Scientist: The target is a bacterial glyoxalase: MAKAKSAVPAGLHTVTPQLTLENAAQSIEWYKKALGAEEISRATGPDGKILHADLKIGNSHIYVNDAMMGGKGPKSLGGSPASFWIYVEDSDSVFNRAVAAGGRVADGPMGKMQDQFWGDRAGSLKDPEGYTWTIATRKEDLTPQEMKQRQDEWMKSSASRQPTHA

The starting nanobody, numbered sequentially along its chain, is: QVQLQESGGGLVQAGGSLRLSCAASGTNFIIYPAGWYRQAPGKERELVAGIPRGSGITYADSVKGRFTISRDNAKNTVYLQMNSLKPEDTAVYYCAVAPSAYGSLPDLGGYWGQGTQVTVSS

Here is the predicted structure of the unmutated complex.
């Protein structure tokens, strides 16, 4: 057995998300279609359950597994407290592909794909398991002062859309 | 190929105790997440106790308060302490694991062990 070449394996970063899924085989196909995931490996049990799978999305990896040993995914939990932001070359293209593959546009102000005041073109959607993915392309690099100014303008614009009777 | 081996089963009188162990043969394979399942004759295999990813320990209602799952990281072993055994606990007990290691995983052959018989007499 050889000693490891590096403490952090080539191609990984310090943090890798690990997701519990209730139908991992089907969800892996969605990640491939929607997010351009590349399946690096999978370990499958004799009953067809995915014990562990390694997916590469851009320069990053996620690990996925079926819910076993009493584990639960977002469907059973009623949601997920974690969400994922991914930066891609063309967020419109990826977002549209993800919706066409069965993703659902998230509710709320981050759902619709649009130019955001902070310089991203971003939108959010739910994968079939109920995890939220924000798909973004950085369009503008803002200074802290520019960011503050845009935030203030956005807040005023949002407030002015409300009735002013009070 | 990674193989799981259960041990510690046997015949015991009602009210007695047994401790099951599950160890992986092979290399640096870590037994986590892990669980114990059981299958009585004519019944479906059911989860008894589990240590899932990211969640707390889970027990079947029928064993809660009597059974304790634990693991020893240094020995890479998962245990099931079974106290106050009842004839209804008679079954073949199976250890189950899911690998969490990065990289190419070895061919597991299966994530269930061979099973160990527990028989609880009246």

Every structure and binding outcome here comes from prediction, not measurement.

What does S55->Q do in the binder's CDR2, where the serine has no lasting target contact?

Colleague: It is predicted to bind more tightly and becomes the baseline. Q55 lies against target G71 and hydrogen-bonds to the backbone of K72. Glutamine probably reaches a loop that serine is too short to engage.

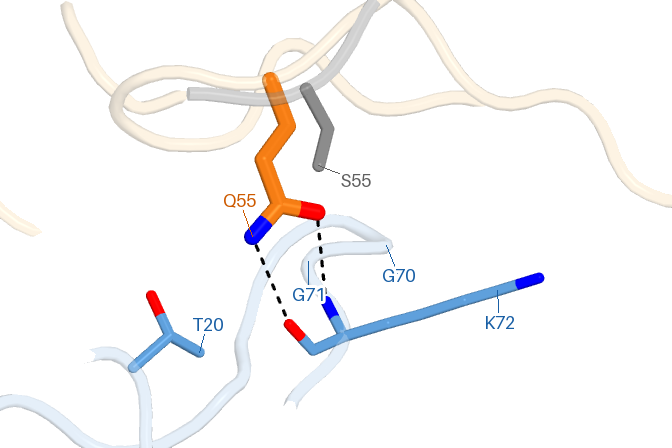
S55->Q near target G70, G71 and K72, with the old side chain gray, the new one orange and target residues blue. In every panel, a dashed line is a polar contact in that particular model; the discussion ignores those that don't recur across predictions.

Scientist: And P106->A in CDR3? That proline also lacks a steady partner.

Colleague: It ranks far worse, and the binder can no longer be placed reliably. Contacts don't explain this; perhaps this version of the loop depends on proline's stiffness.

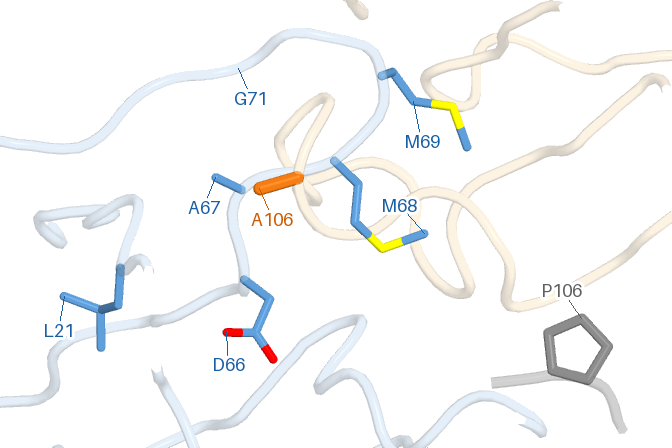
P106->A overlaid on the earlier pose, near target A67, M68 and M69.

Scientist: In CDR2, T58 rests against target G70 and hydrogen-bonds to its backbone. What about T58->A?

Colleague: That is a large predicted loss, with no trustworthy binding arrangement. Alanine lacks threonine's hydroxyl, so losing the hydrogen bond may contribute.

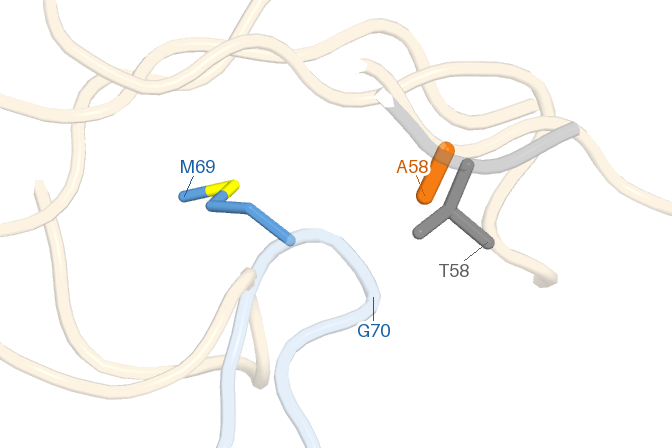
T58->A overlaid on the earlier pose, beside target M69 and G70.

Scientist: How does G35->T fare in CDR1, where the glycine just grazes target M69?

Colleague: It underperforms badly in silico, and its placement is uncertain. A branched side chain may take up room that the methionine needs.

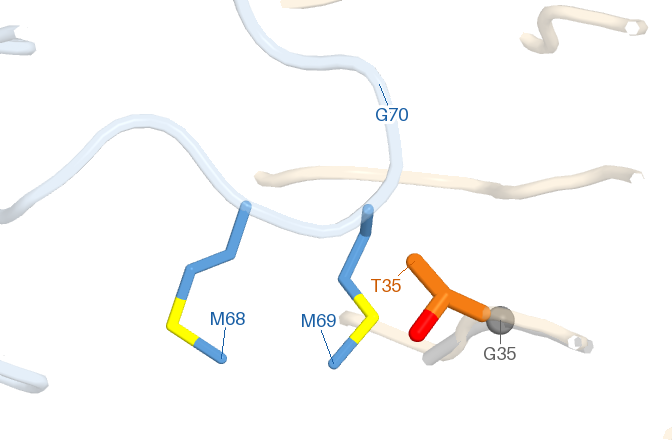
G35->T overlaid on the earlier pose, near target M68, M69 and G70.

Scientist: Suppose we combine P33->L, G50->R and L105->G. Binder P33 and G50 brush target M69, while L105 brushes target A43.

Colleague: The combination is expected to hurt greatly, and no dependable pose emerges. Crowding around M69 is plausible, but no single substitution can be blamed. The baseline still carries only S55->Q.

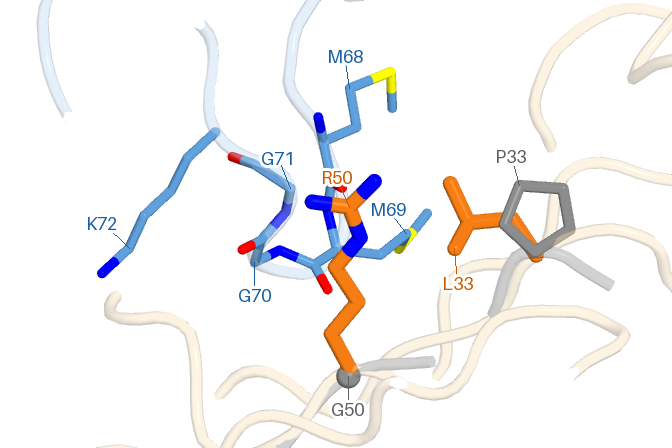
G50->R and P33->L overlaid on the earlier pose, near the target loop from M68 to K72.

Scientist: What about R53->I in CDR2, with Y102->G and G109->E in CDR3? The arginine contacts target Q18 and hydrogen-bonds to N65; the other two have no steady partners in this baseline.

Colleague: This round ranks better, and all three are kept. The new residues make only faint contacts: I53 with target Q18 and N65, G102 with Y63, and E109 with P46. Nearby, the binder's G103 backbone gains hydrogen bonds to target H52 and Y63, and binder S104 gains one to target S41. CDR3 may settle more closely against the target's strands, though the credit can't be divided.

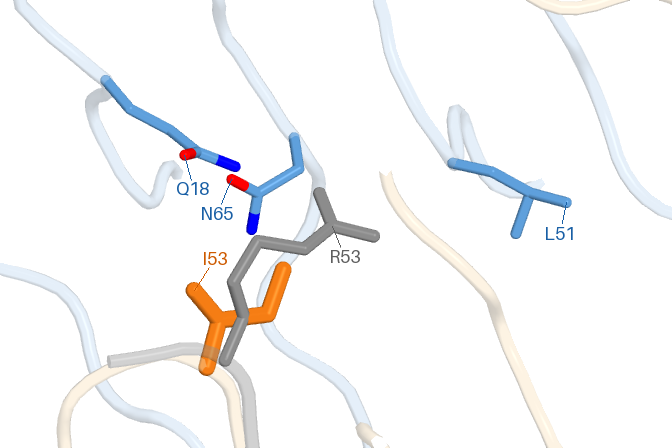
R53->I beside target Q18, L51 and N65.

Scientist: The binder's P52, in CDR2, nestles against target M69, G70 and G71. What happens with P52->M?

Colleague: It is predicted to bind more weakly, so proline stays. M52 contacts target M68 and G71 but gives up M69 and G70, and binder Y111 loses M68. A compact ring seems to fit this glycine-rich loop better than a long, flexible chain.

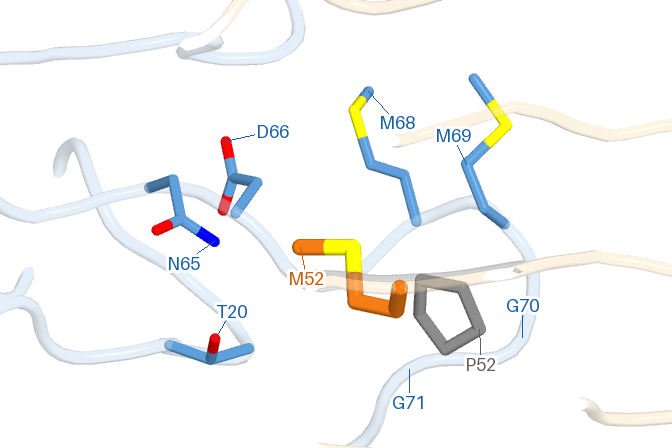
P52->M beside target M68, M69, G70 and G71.

Scientist: Take S100->E, S104->Q and Y111->I, all in CDR3. The serines hydrogen-bond to target Q18 and S41, respectively. The tyrosine covers target G45, P46 and M68 and hydrogen-bonds to D47.

Colleague: Together they give a predicted loss and are dropped. E100 keeps the bond to target Q18, but Q104 has no stable partner. I111 contacts target P46 and L51, with no hydroxyl to offer D47. The binder's G103 and D107 also lose hydrogen bonds, so the cost may be spread along the loop.

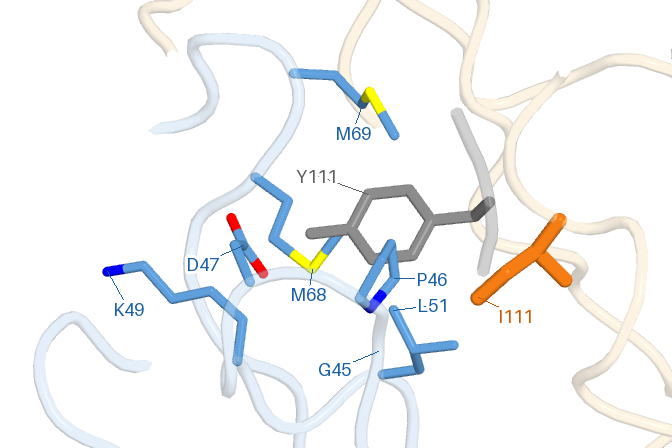
Y111->I among target G45, P46, D47, L51 and M68.

Scientist: What does P106->A do on the present baseline, where the proline lightly touches target A43?

Colleague: Here it outperforms the baseline in silico and is carried forward. Alanine likewise only skims target A43. Elsewhere, binder P33 settles against target M69, and the backbone hydrogen bond to target Y63 passes from binder G103 to G102. The effect looks indirect: after the changes at binder positions 53, 102 and 109, the loop may benefit from freedom it couldn't tolerate earlier.

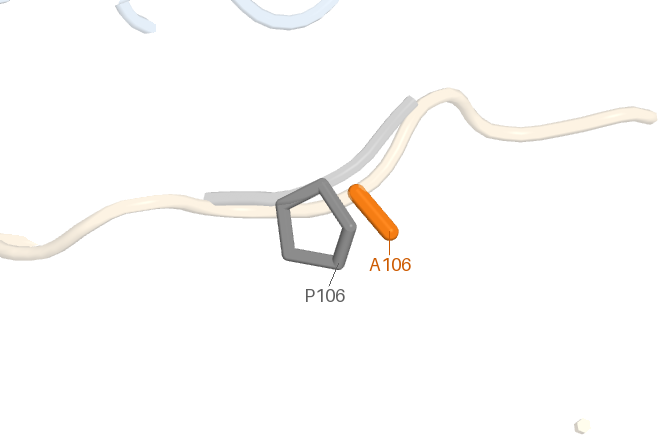
P106->A, with no target residue near enough to be drawn.

Scientist: And G110->L in CDR3? The glycine sits at the fringe of target P46.

Colleague: It ranks worse and is set aside. Leucine makes firmer contact with target P46, but the binder shifts. Despite new contacts with target Q18, T20 and Y63, binder A101 and G102 lose their backbone hydrogen bonds to target H52 and Y63. The extra bulk probably displaces CDR3.

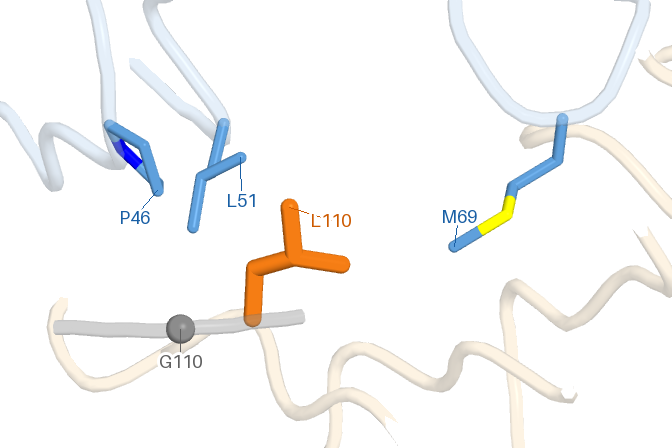
G110->L near target P46, L51 and M69, with the old binder overlaid on the new pose.

Scientist: What if T58->A, A101->F and G110->L come together? Binder T58 still bonds to target G70, the A101 backbone bonds to target H52, and G110 grazes target P46.

Colleague: The set is expected to hurt, so the baseline stands. A58 stays against target G70 without the hydrogen bond, F101 finds no lasting partner, and L110 meets target P46 and L51 in a shifted pose. G110->L is unfavorable alone, so the other substitutions' shares are unclear.

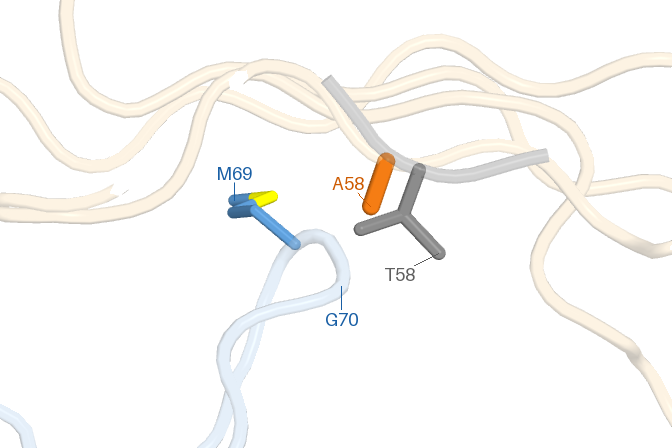
T58->A beside target M69 and G70.

Scientist: In CDR1, P33 now leans on target M69. How does P33->A compare?

Colleague: It is predicted to bind far more weakly. Alanine hardly reaches M69, and binder Y37 and A96 lose their packing against it too, while binder A98 loses target M68. The proline ring likely helps shape a hydrophobic cradle for these methionines.

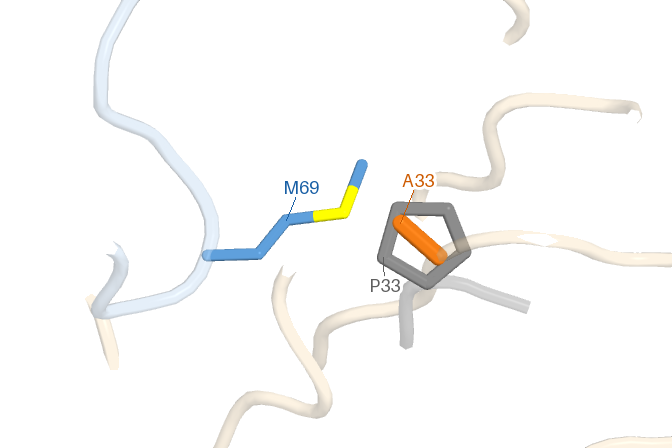
P33->A beside target M69.

Scientist: What about G103->T in CDR3, where glycine makes glancing contact with target H52?

Colleague: It underperforms in silico. Threonine gains no steady contact, and hydrogen bonds disappear from binder A101, G102 and D107 to target H52, Y63 and T44, respectively. Glycine may permit a backbone shape that a branched residue resists.

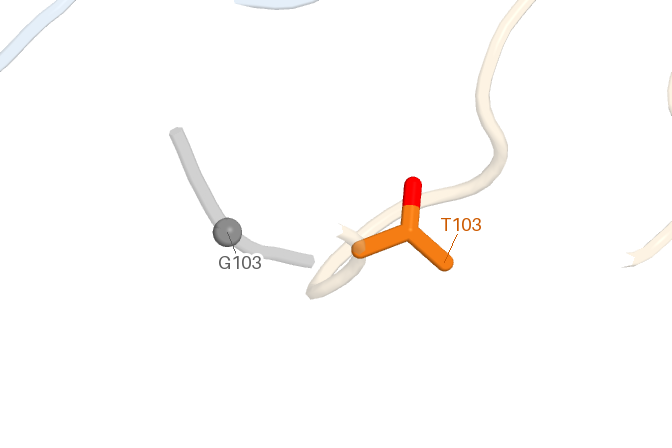
G103->T, with no target residue within drawing range.

Scientist: Consider I53->F, A98->V and D107->N. Binder I53 contacts target N65, A98 contacts M68, and D107 hydrogen-bonds to both the backbone and side chain of T44.

Colleague: That round ranks much worse. F53 lies against target Q18 instead, V98 meets L51, and N107 has no stable partner. Binder L108 also loses its backbone pairing with target T44, and the bonds to H52 and Y63 vanish. CDR3 appears to lose its anchoring, though the cause isn't isolated.

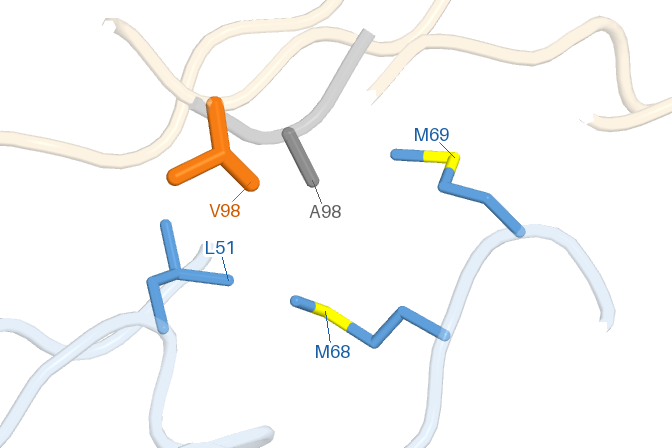
A98->V near target L51, M68 and M69.

Scientist: And I51->T in CDR2 with A101->P and G102->S in CDR3? Binder I51 skims target M69, while the other two make those backbone bonds to H52 and Y63.

Colleague: The result is a large predicted loss. T51 still only skims target M69, and P101 keeps the bond to H52 while pressing against it. S102 loses Y63, however, and binder L108 loses target T44 and L51. Restricting the backbone at neighboring positions may distort the loop, but the three effects can't be separated.

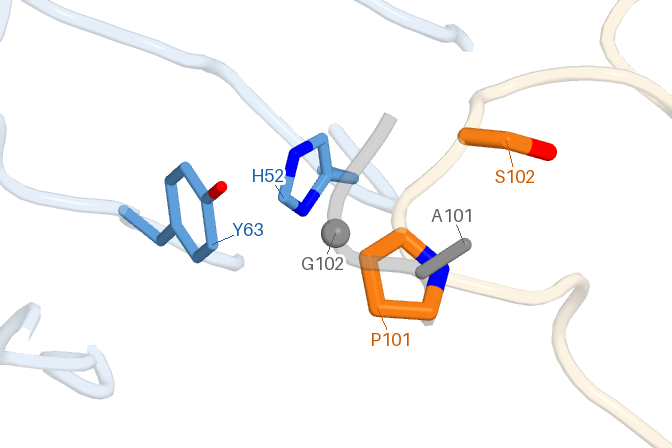
A101->P and G102->S beside target H52 and Y63.

Scientist: How does G110->Y fare, given the glycine's faint contact with target P46?

Colleague: It is expected to hurt considerably. Tyrosine contacts target L51, M68 and M69, and some new bonds form elsewhere. Yet binder Y37 loses its hydrogen bond to the target M69 backbone, and binder D107 loses its bond to the target T44 backbone. As with leucine, bulk here seems to disturb existing anchors.

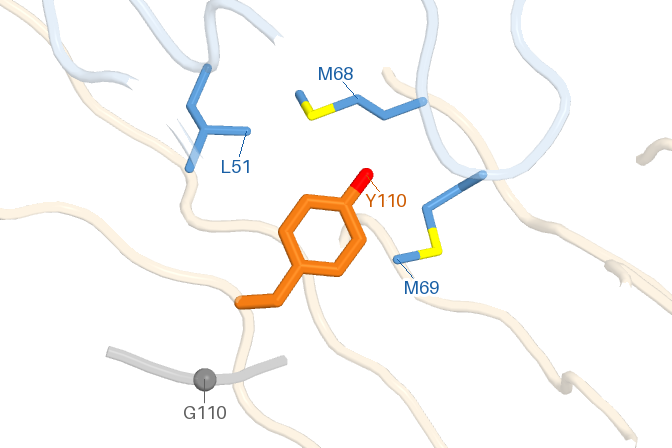
G110->Y near target L51, M68 and M69, with the old binder overlaid on the new pose.

Scientist: What about G35->F, L105->Y and G110->Y together? Those binder glycines brush target M69 and P46, respectively, and L105 lies against target A43 and L51.

Colleague: They rank far worse, with no credible placement to inspect. Three added aromatic rings may overcrowd the interface. Enlarging either glycine alone is already unfavorable, so this says little about L105->Y.

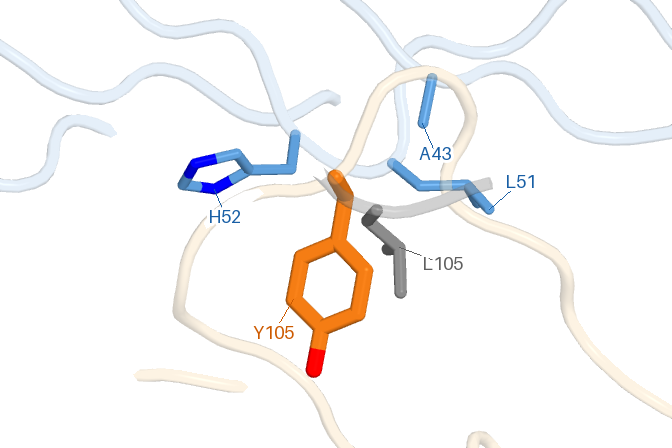
L105->Y overlaid on the earlier pose, near target A43, L51 and H52.

Scientist: Which design comes out best overall?

Colleague: The one carrying R53->I, S55->Q, Y102->G, P106->A and G109->E. It ranks far better than the start, with moderate confidence in its predicted interface. Its sequence is: QVQLQESGGGLVQAGGSLRLSCAASGTNFIIYPAGWYRQAPGKERELVAGIPIGQGITYADSVKGRFTISRDNAKNTVYLQMNSLKPEDTAVYYCAVAPSAGGSLADLEGYWGQGTQVTVSS

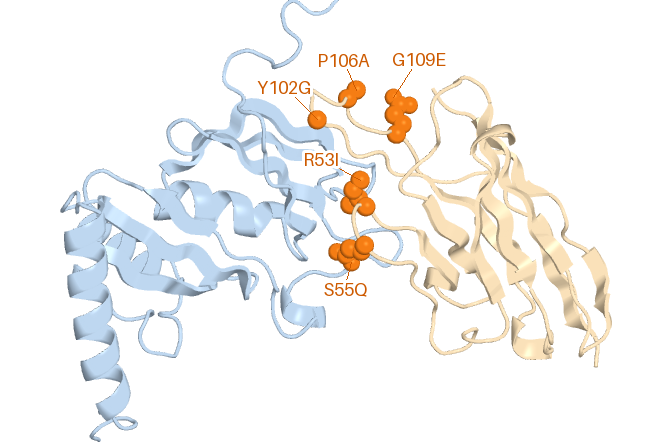
The whole final complex, with the target pale blue, the binder pale orange and the substituted side chains as orange spheres.

Scientist: So what does this target want from a binder?

Colleague: The predictions favor a snug hydrophobic cradle for target M68 and M69, formed by binder P33, Y37, L47, P52, A96 and A98. Along that same target loop, they favor polar side chains that reach the backbone: binder Y37 to M69, T58 to G70 and Q55 to K72.

In CDR3, they favor small residues at 101 to 103, allowing backbone bonds to target H52 and Y63. Binder D107 and L108 hold target T44, the leucines at 105 and 108 cover target L51, and Y111 offers a ring to target P46 and a hydroxyl to D47, although these positions are never varied alone.

They disfavor enlarging the binder's glycines at 35, 103 and 110, or replacing its prolines at 33 and 52, and they favor alanine at 106 only in the remodeled loop. Added hydrophobic contact is not expected to pay when it costs the hydrogen bonds that hold CDR3 in place.